User: I'm looking at a nanobody designed against the bacterial ribonuclease VapC.
Target: MNVVDTSGWLAYFAGEPNAKHFAPALQTPQELVVPTVTLYEVFKVVLRESSESAALQAVAAMQKGTVVDLSPKLALAASKLSLQHALPMADAIILATAQAFEATLWTQDAHFKGLDGVKYVVKK
Starting nanobody: QVQLQESGGGSVQAGGSLTLSCAASGYSSDLRVIGWFRQAPGKENEGVAAITKTVGLTTYADSVKGRFTISRDNAKDTVYLRMNSLKPEDTAIYYCASAKFINLDPNVYKYWGQGTQVTVSS

Predicted structure:
């Protein structure tokens, strides 16, 4: 099982150099878990920097994976992770979701650097 | 400066094939997403296909799926549109353009080529 955070999705849709690190997980949707907060963040960035049409296309591609909403249980787990690792709220929700599914978290966001279960690449 | 130049347009009979080329030069970060667009007489510009440089992620308009293939040769800084099973409805001026994110919305593409005519006769 795999989770890719917002930074990895945006690299993929923008053709950034690190896209090749995220592509295997993103191209295996049957093993891909998508936290709803990641849909929110990708949609918002693409909406701001391109258009609503482009943003809808991006989230349609993301929804080929299994979308997981923020449950009360996940919210409490994310709160603990946020305090433990000094993570922003969205990052903590994404990490908590990955841990709940025993998934590998793929990212280029330095907030996740060095955390267990995370495959971090430096943004080029 | 980013520059995009199309080539390969022409006339062909229905059922035929053509391959368009988009030669790109300039800053590589501005050329990470290339799309093909077309405008028929009296119609609005519409997206045909787009591709990302790094992993070759593609998207296609429904009207061309299965008939057109977008590809890239990064060593030559060139993107290709192979058009098979052409129909008279494919007659248009074809443009290549670049954008930040892969999509088929012409309004968000920043740099545009000059266009190449494709004419498909019955």
């Amino acid at each position: 099982m795999n989770v890719v955070d917002t930074s990895g999705w945006l690299a993929y849709f923008a053709g950034e150099p690190n896209a090749k690190h995220f592509a295997p997980a993103l191209q295996t949707p049957q093993e891909l878990v998508v936290p709803t907060v990641t849909l929110y963040e990708v949609f918002k960035v693409v909406l701001r920097e391109s258009s609503e049409s482009a943003a809808l296309q991006a989230v349609a591609a993301m929804q080929k994976g299994t979308v997981v909403d923020l449950s009360p249980k996940l919210a409490l787990a994310a709160s603990k992770l946020s305090l433990q690792h000094a993570l922003p709220m969205a990052d903590a929700i994404i990490l908590a979701t990955a841990q709940a599914f025993e998934a590998t978290l793929w990212t280029q966001d330095a907030h996740f650097k060095g955390l267990d279960g995370v495959k971090y690449v430096v943004k080029k | 400066q980013v520059q995009l130049q199309e080539s390969g347009g022409g006339s062909v009979q229905a059922g035929g094939s053509l391959t368009l080329s988009c030669a790109a030069s300039g800053y590589s970060s501005d050329l990470r997403v290339i799309g093909w667009f077309r405008q028929a007489p009296g119609k609005e510009n519409e997206g045909v296909a787009a591709i990302t440089k790094t992993v070759g992620l593609t998207t296609y308009a429904d009207s061309v799926k299965g008939r057109f293939t977008i590809s890239r040769d990064n060593a030559k800084d060139t993107v290709y549109l192979r058009m098979n099973s052409l129909k008279p409805e494919d007659t248009a001026i074809y443009y290549c353009a670049s954008a930040k994110f892969i999509n088929l919305d012409p309004n968000v593409y920043k740099y545009w080529g000059q266009g190449t005519q494709v004419t498909v006769s019955s």
How does it sit?

Advisor: All structures and binding effects here come from computation, not experiment. Numbering is sequential along each chain, not by an antibody scheme. The nanobody's CDR1 and CDR2 cover the target from Tyr12 to Ala23, including the Gly15–Glu16 loop. In CDR3, Phe101 nestles among target Leu10, Phe13, Ala14 and Val46, while Lys100 forms a salt bridge with target Glu49. Each step mutates the nanobody and is compared with the reference, the best design so far.

User: What's the predicted binding outcome of R32L/F101V?

Advisor: A large reduction, with no reliable pose. Arg32 in CDR1 lies along target Gly15, Glu16 and Pro17, and Phe101 occupies a hydrophobic patch that valine may underfill. Either mutation could be responsible.

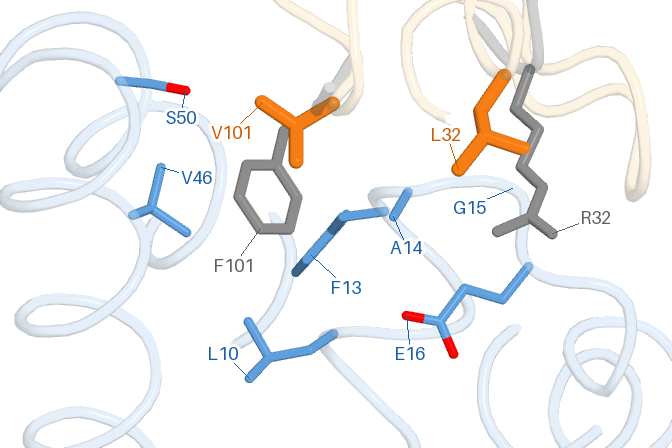
R32L/F101V on the earlier pose near target Phe13 and Gly15, with old side chains gray, new ones orange and target residues blue. These views use one predicted model apiece and draw its polar contacts as dashes; a bond that most other predictions lack is treated as absent in the text.

User: Does T52Y/T54W weaken binding?

Advisor: Yes, severely, in the prediction, and the placement becomes uncertain. Both CDR2 threonines touch target Gly15, and Thr54 hydrogen-bonds to the backbone of Gly15 and Glu16. Two bulky aromatics probably cannot fit so close to that loop.

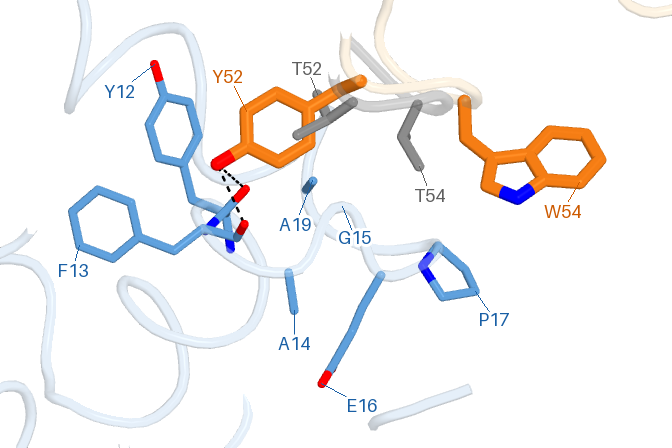
T52Y/T54W beside target Gly15, Glu16 and Pro17.

User: Does R32N weaken or strengthen binding?

Advisor: It's predicted to strengthen it. Asparagine gives up arginine's contacts with target Glu16 and Pro17 but hydrogen-bonds to the Gly15 backbone. A short amide seems to suit this turn, and R32N joins the reference.

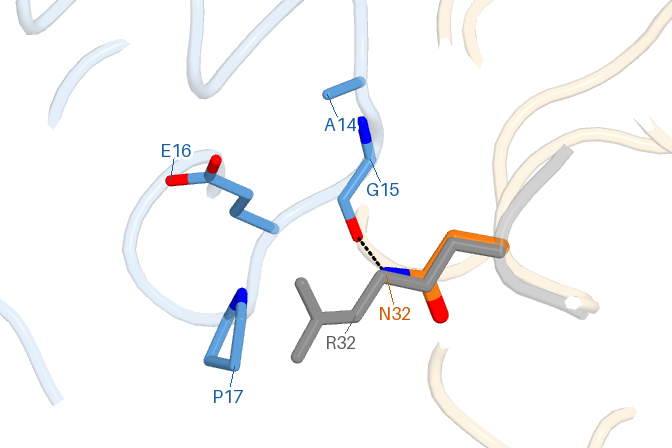
R32N beside target Gly15, Glu16 and Pro17.

User: What's the outcome of L57I/F101M?

Advisor: A steep predicted drop, without a dependable pose. In the reference, Leu57 of CDR2 rests on target Tyr12 and Phe13. Isoleucine branches differently, and methionine replaces Phe101's rigid ring with a flexible chain. Both stay hydrophobic, so shape may matter at one site or both.

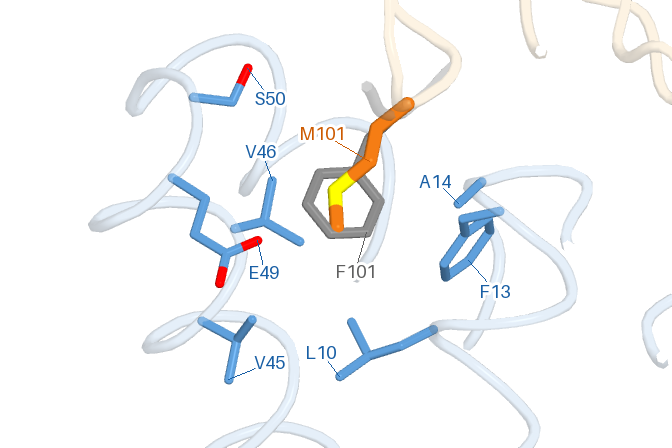
F101M among target Leu10, Phe13 and Val46.

User: Does L57Y weaken binding?

Advisor: No, it's expected to strengthen it. Tyrosine meets the same target residues as leucine, Tyr12 and Phe13, and plausibly offers their rings a broader surface. The reference now carries R32N/L57Y.

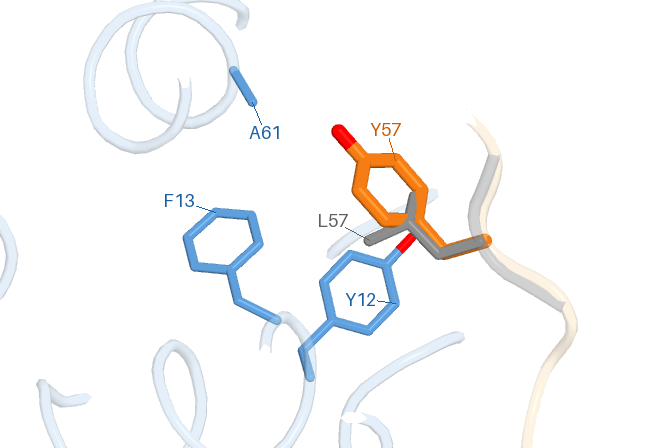
L57Y beside target Tyr12 and Phe13.

User: Does D105E weaken or strengthen binding?

Advisor: It weakens modelled binding. Asp105 in CDR3 hydrogen-bonds to target Ser51 and leans on Ser53, whereas glutamate only grazes them. The charge is unchanged, so the extra methylene probably misplaces the carboxylate.

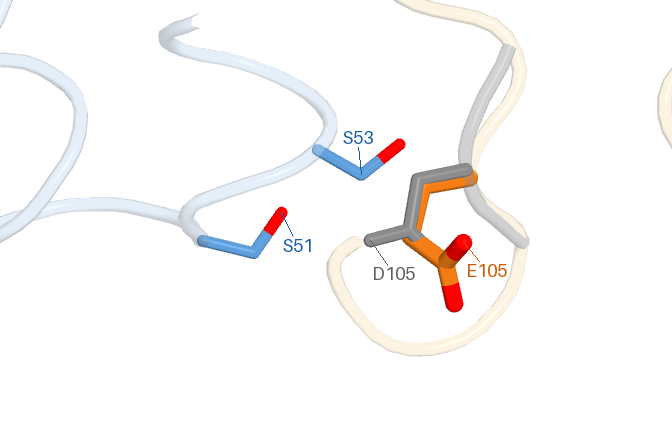
D105E beside target Ser51 and Ser53.

User: What does T54S/F101Y do to binding?

Advisor: No meaningful shift is predicted, so the reference stays. Ser54 hydrogen-bonds to the target backbone at Glu16 and Pro17 instead of Gly15 and Glu16, and loses threonine's packing against Pro17, Ala19 and Lys20. Tyr101 keeps phenylalanine's contacts and adds a hydrogen bond to target Glu49. A gain and a loss could be cancelling.

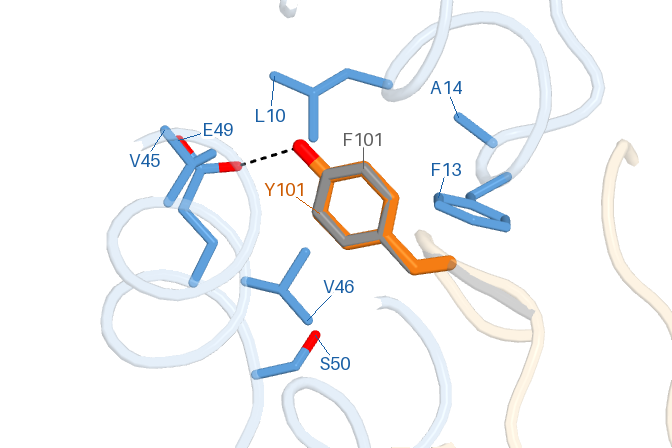
F101Y near target Phe13, Val46 and Glu49.

User: Does N32A weaken binding?

Advisor: Yes, predicted binding falls sharply. Asn32 sits against target Gly15, while alanine merely brushes Ala14 and Gly15. Nearby, the nanobody's Val33 loses target Ala14, and Thr54 trades Pro17 and Ala19 for Gly15. The amide may help position both loops.

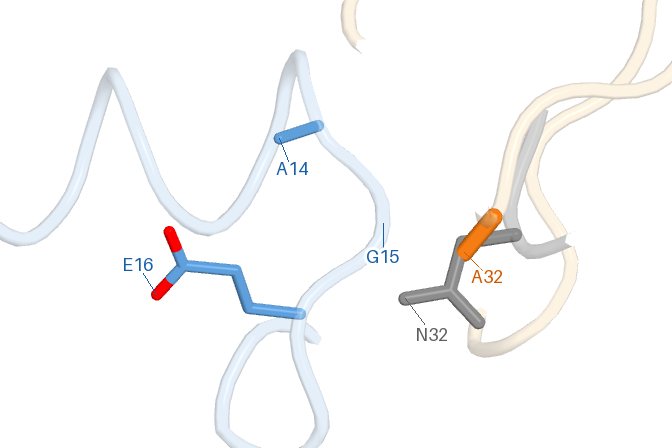
N32A beside target Ala14 and Gly15.

User: Does V55F weaken or strengthen binding?

Advisor: It greatly weakens computed binding. Val55 in CDR2 fits among target Tyr12, Ala19, Lys20 and Ala23. Phenylalanine reaches Gln27 but loses Ala19, while the nanobody's Val33 slips off Ala14 and Thr54 exchanges Lys20 for Glu16. The ring looks too large for this niche.

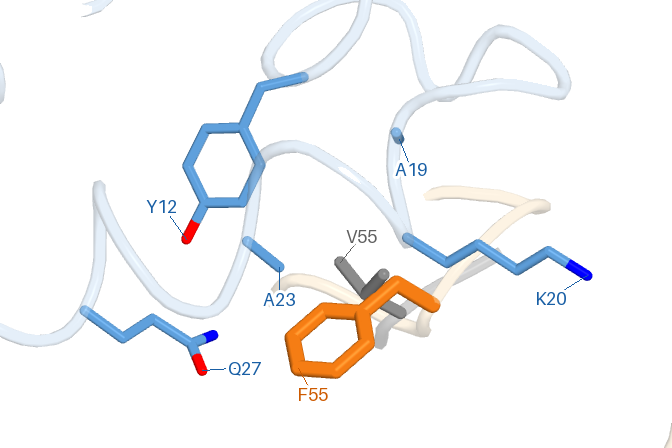
V55F near target Tyr12, Ala19, Ala23 and Gln27.

User: What's the binding outcome of L104F?

Advisor: Essentially no predicted change, and leucine stays. This CDR3 position hydrogen-bonds to target Gln57 through its backbone, which either residue can supply.

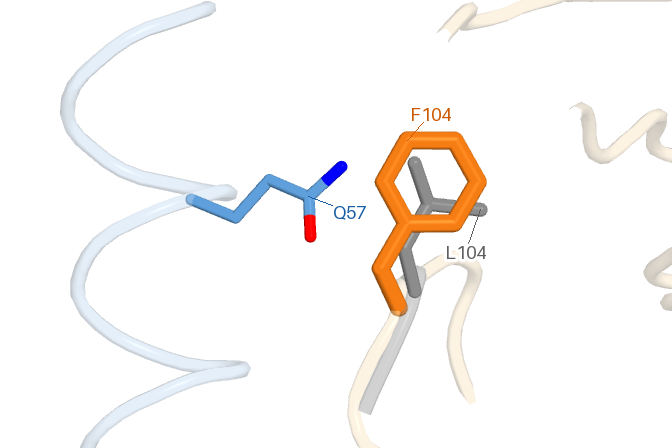
L104F beside target Gln57.

User: Does T54P weaken binding?

Advisor: Yes, a large loss is predicted. Proline touches only target Gly15, giving up threonine's hydrogen bonds and its contacts with Pro17, Ala19 and Lys20. Neighbouring Val55 also loses target Tyr12, suggesting that proline's constrained backbone distorts CDR2.

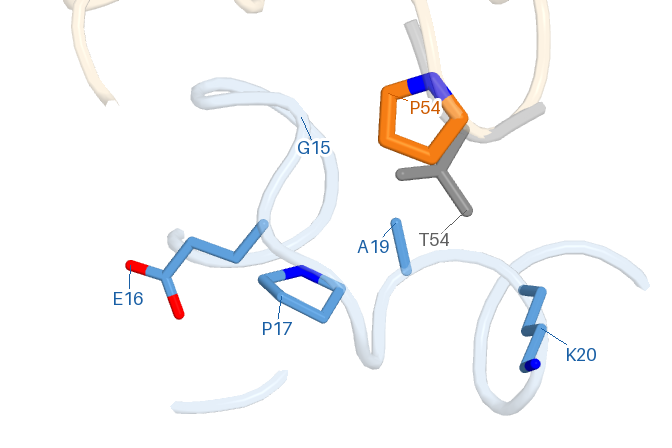
T54P beside the target stretch from Gly15 to Lys20.

User: Does F101D/I102L weaken or strengthen binding?

Advisor: It weakens it drastically in the model, leaving no trustworthy pose. Ile102 normally lies against target Phe13 and shares a backbone hydrogen bond with it. Putting aspartate's charge in Phe101's hydrophobic patch is the likelier problem, but this step cannot separate the mutations.

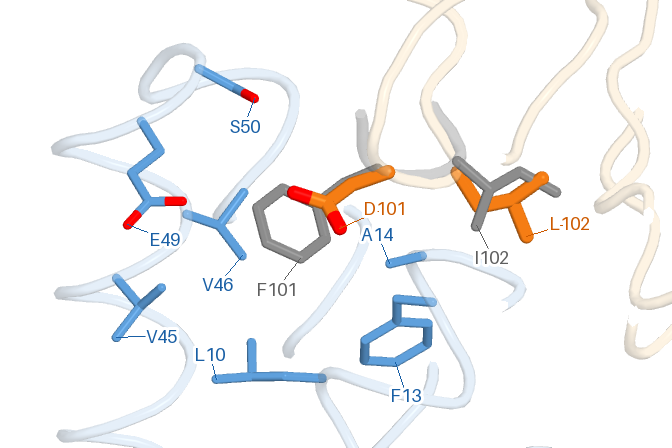
F101D/I102L on the earlier pose, near target Leu10, Phe13 and Val46.

User: What's the outcome of N32Y?

Advisor: A predicted reduction. Asparagine touches only target Gly15, while tyrosine extends over Glu16 and Pro17 too, as the original arginine does. Covering more of this loop apparently matters less than fitting it with a compact polar group.

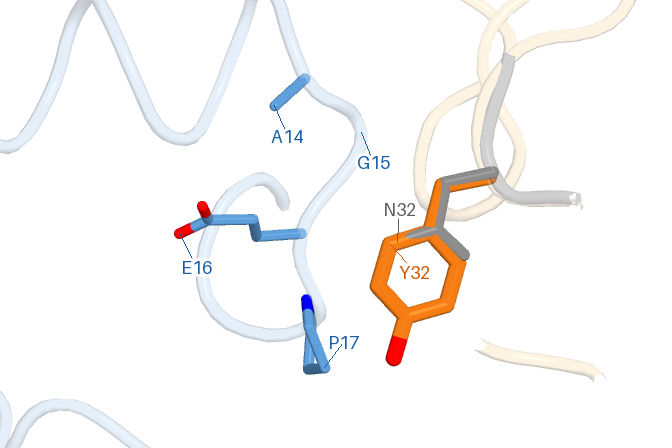
N32Y beside target Gly15, Glu16 and Pro17.

User: Does Y57S weaken binding?

Advisor: Yes, by a wide predicted margin. Serine still touches target Tyr12 but no longer reaches Phe13, and the nanobody's Val55 loses Tyr12. Together with L57Y, this suggests that the aromatic pair needs a large partner.

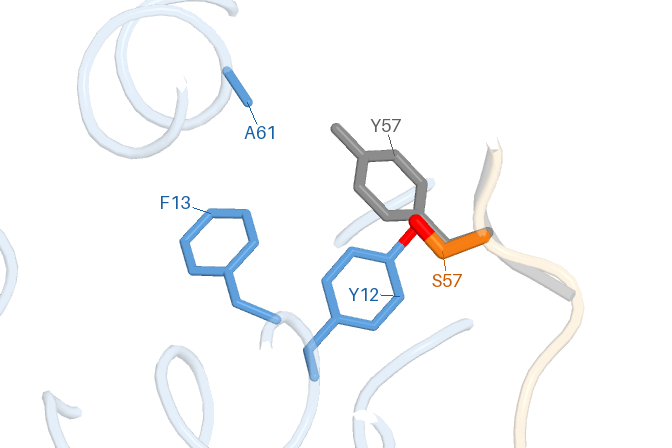
Y57S beside target Tyr12 and Phe13.

User: Does F101I weaken or strengthen binding?

Advisor: It's expected to weaken it. Isoleucine keeps target Phe13 and Val46 but loses Leu10 and Ala14, and the nanobody's Thr54 loses Lys20. Spanning the whole patch seems to take an aromatic ring.

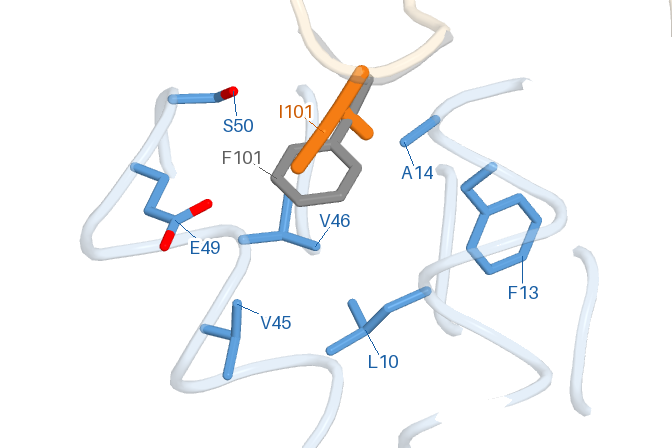
F101I among target Leu10, Phe13, Ala14 and Val46.

User: What does I102T do to binding?

Advisor: It brings a large predicted reduction. Threonine retains the backbone hydrogen bond to target Phe13 but not the hydrophobic contact. The nanobody's Val33 loses Ala14, Leu104 loses its bond to Gln57, and Asp105 swaps packing on Ser53 for a hydrogen bond. Isoleucine may help seat CDR3.

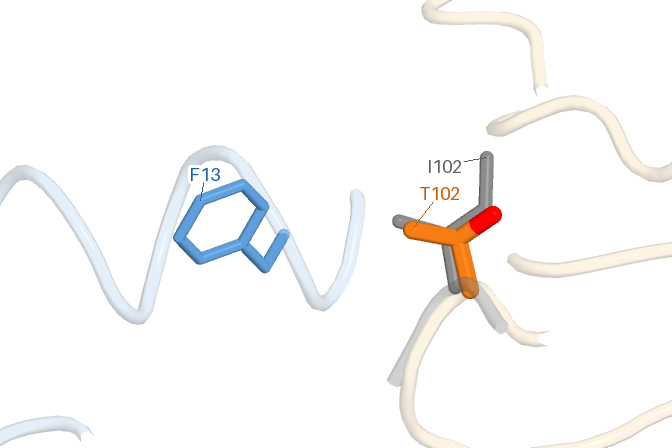
I102T beside target Phe13.

User: Does T54V/V108T weaken binding?

Advisor: No, predicted binding strengthens, and both mutations enter the reference. Val54 drops threonine's hydrogen bonds and touches only target Lys20. Thr108 in CDR3 keeps target Ser50 but loses Ser51, while Phe101 gains Val45. These mostly lost contacts don't readily explain the improvement, and neither mutation can be credited alone.

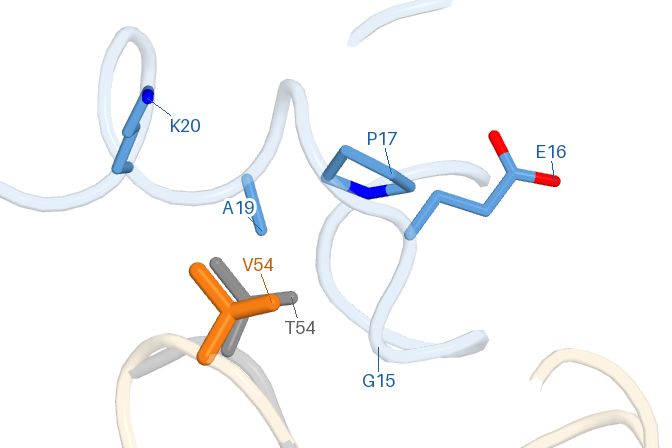
T54V beside the target stretch from Gly15 to Lys20.

User: Does V33W weaken or strengthen binding?

Advisor: It's predicted to weaken it greatly, and no convincing pose remains. Val33 in CDR1 sits directly against target Ala14, where tryptophan's double ring probably has no room.

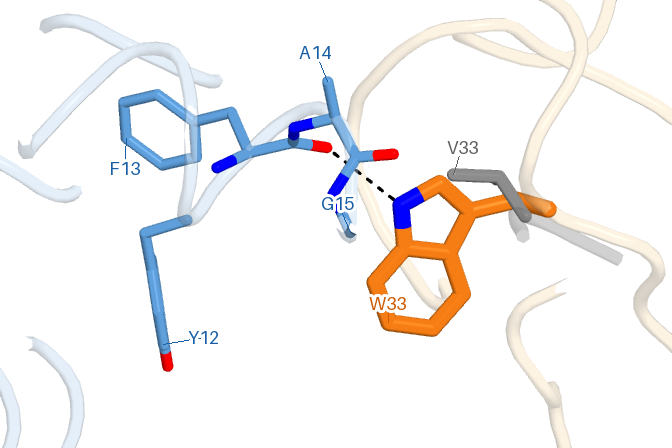
V33W near target Phe13, Ala14 and Gly15.

User: Which design comes out best?

Advisor: The one carrying R32N/T54V/L57Y/V108T. Its interface is confidently modelled, and its predicted binding is far better than the starting design's.
Final nanobody: QVQLQESGGGSVQAGGSLTLSCAASGYSSDLNVIGWFRQAPGKENEGVAAITKVVGYTTYADSVKGRFTISRDNAKDTVYLRMNSLKPEDTAIYYCASAKFINLDPNTYKYWGQGTQVTVSS

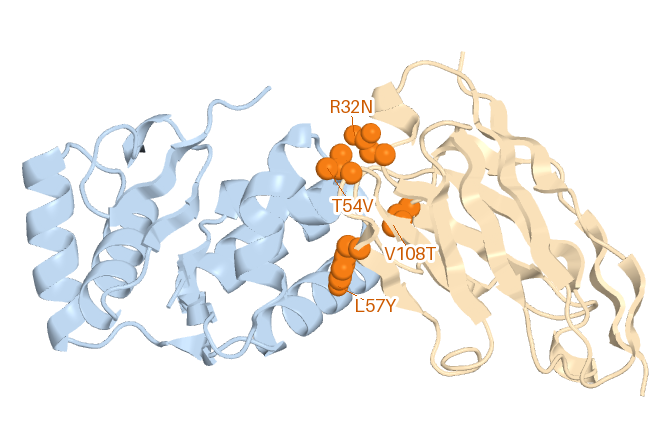
The final complex, with the target pale blue, the nanobody pale orange and side chains that differ from the start as orange spheres.

User: So what does this target want from a binder?

Advisor: The predictions favor hydrophobic cover around target Tyr12 and Phe13: tyrosine at nanobody position 57, isoleucine at 102, and an aromatic at 101 that spans Leu10, Ala14 and Val46. Along the target from Ala14 to Ala23, they favor compact side chains: asparagine at 32 and valine at 33 and 55. Position 54 can do without its hydrogen bonds, at least as valine paired with Thr108.

Among the polar contacts, Asp105 suits target Ser51 better than glutamate does, and position 104 bonds to Gln57 through its backbone with either leucine or phenylalanine. Lys100's salt bridge to Glu49 is present in the final design, though no step tests it.

The predictions argue against bulky rings at 32, 33 and 55, alanine at 32, proline at 54, and smaller or polar replacements that uncover target Phe13 or the patch beside it.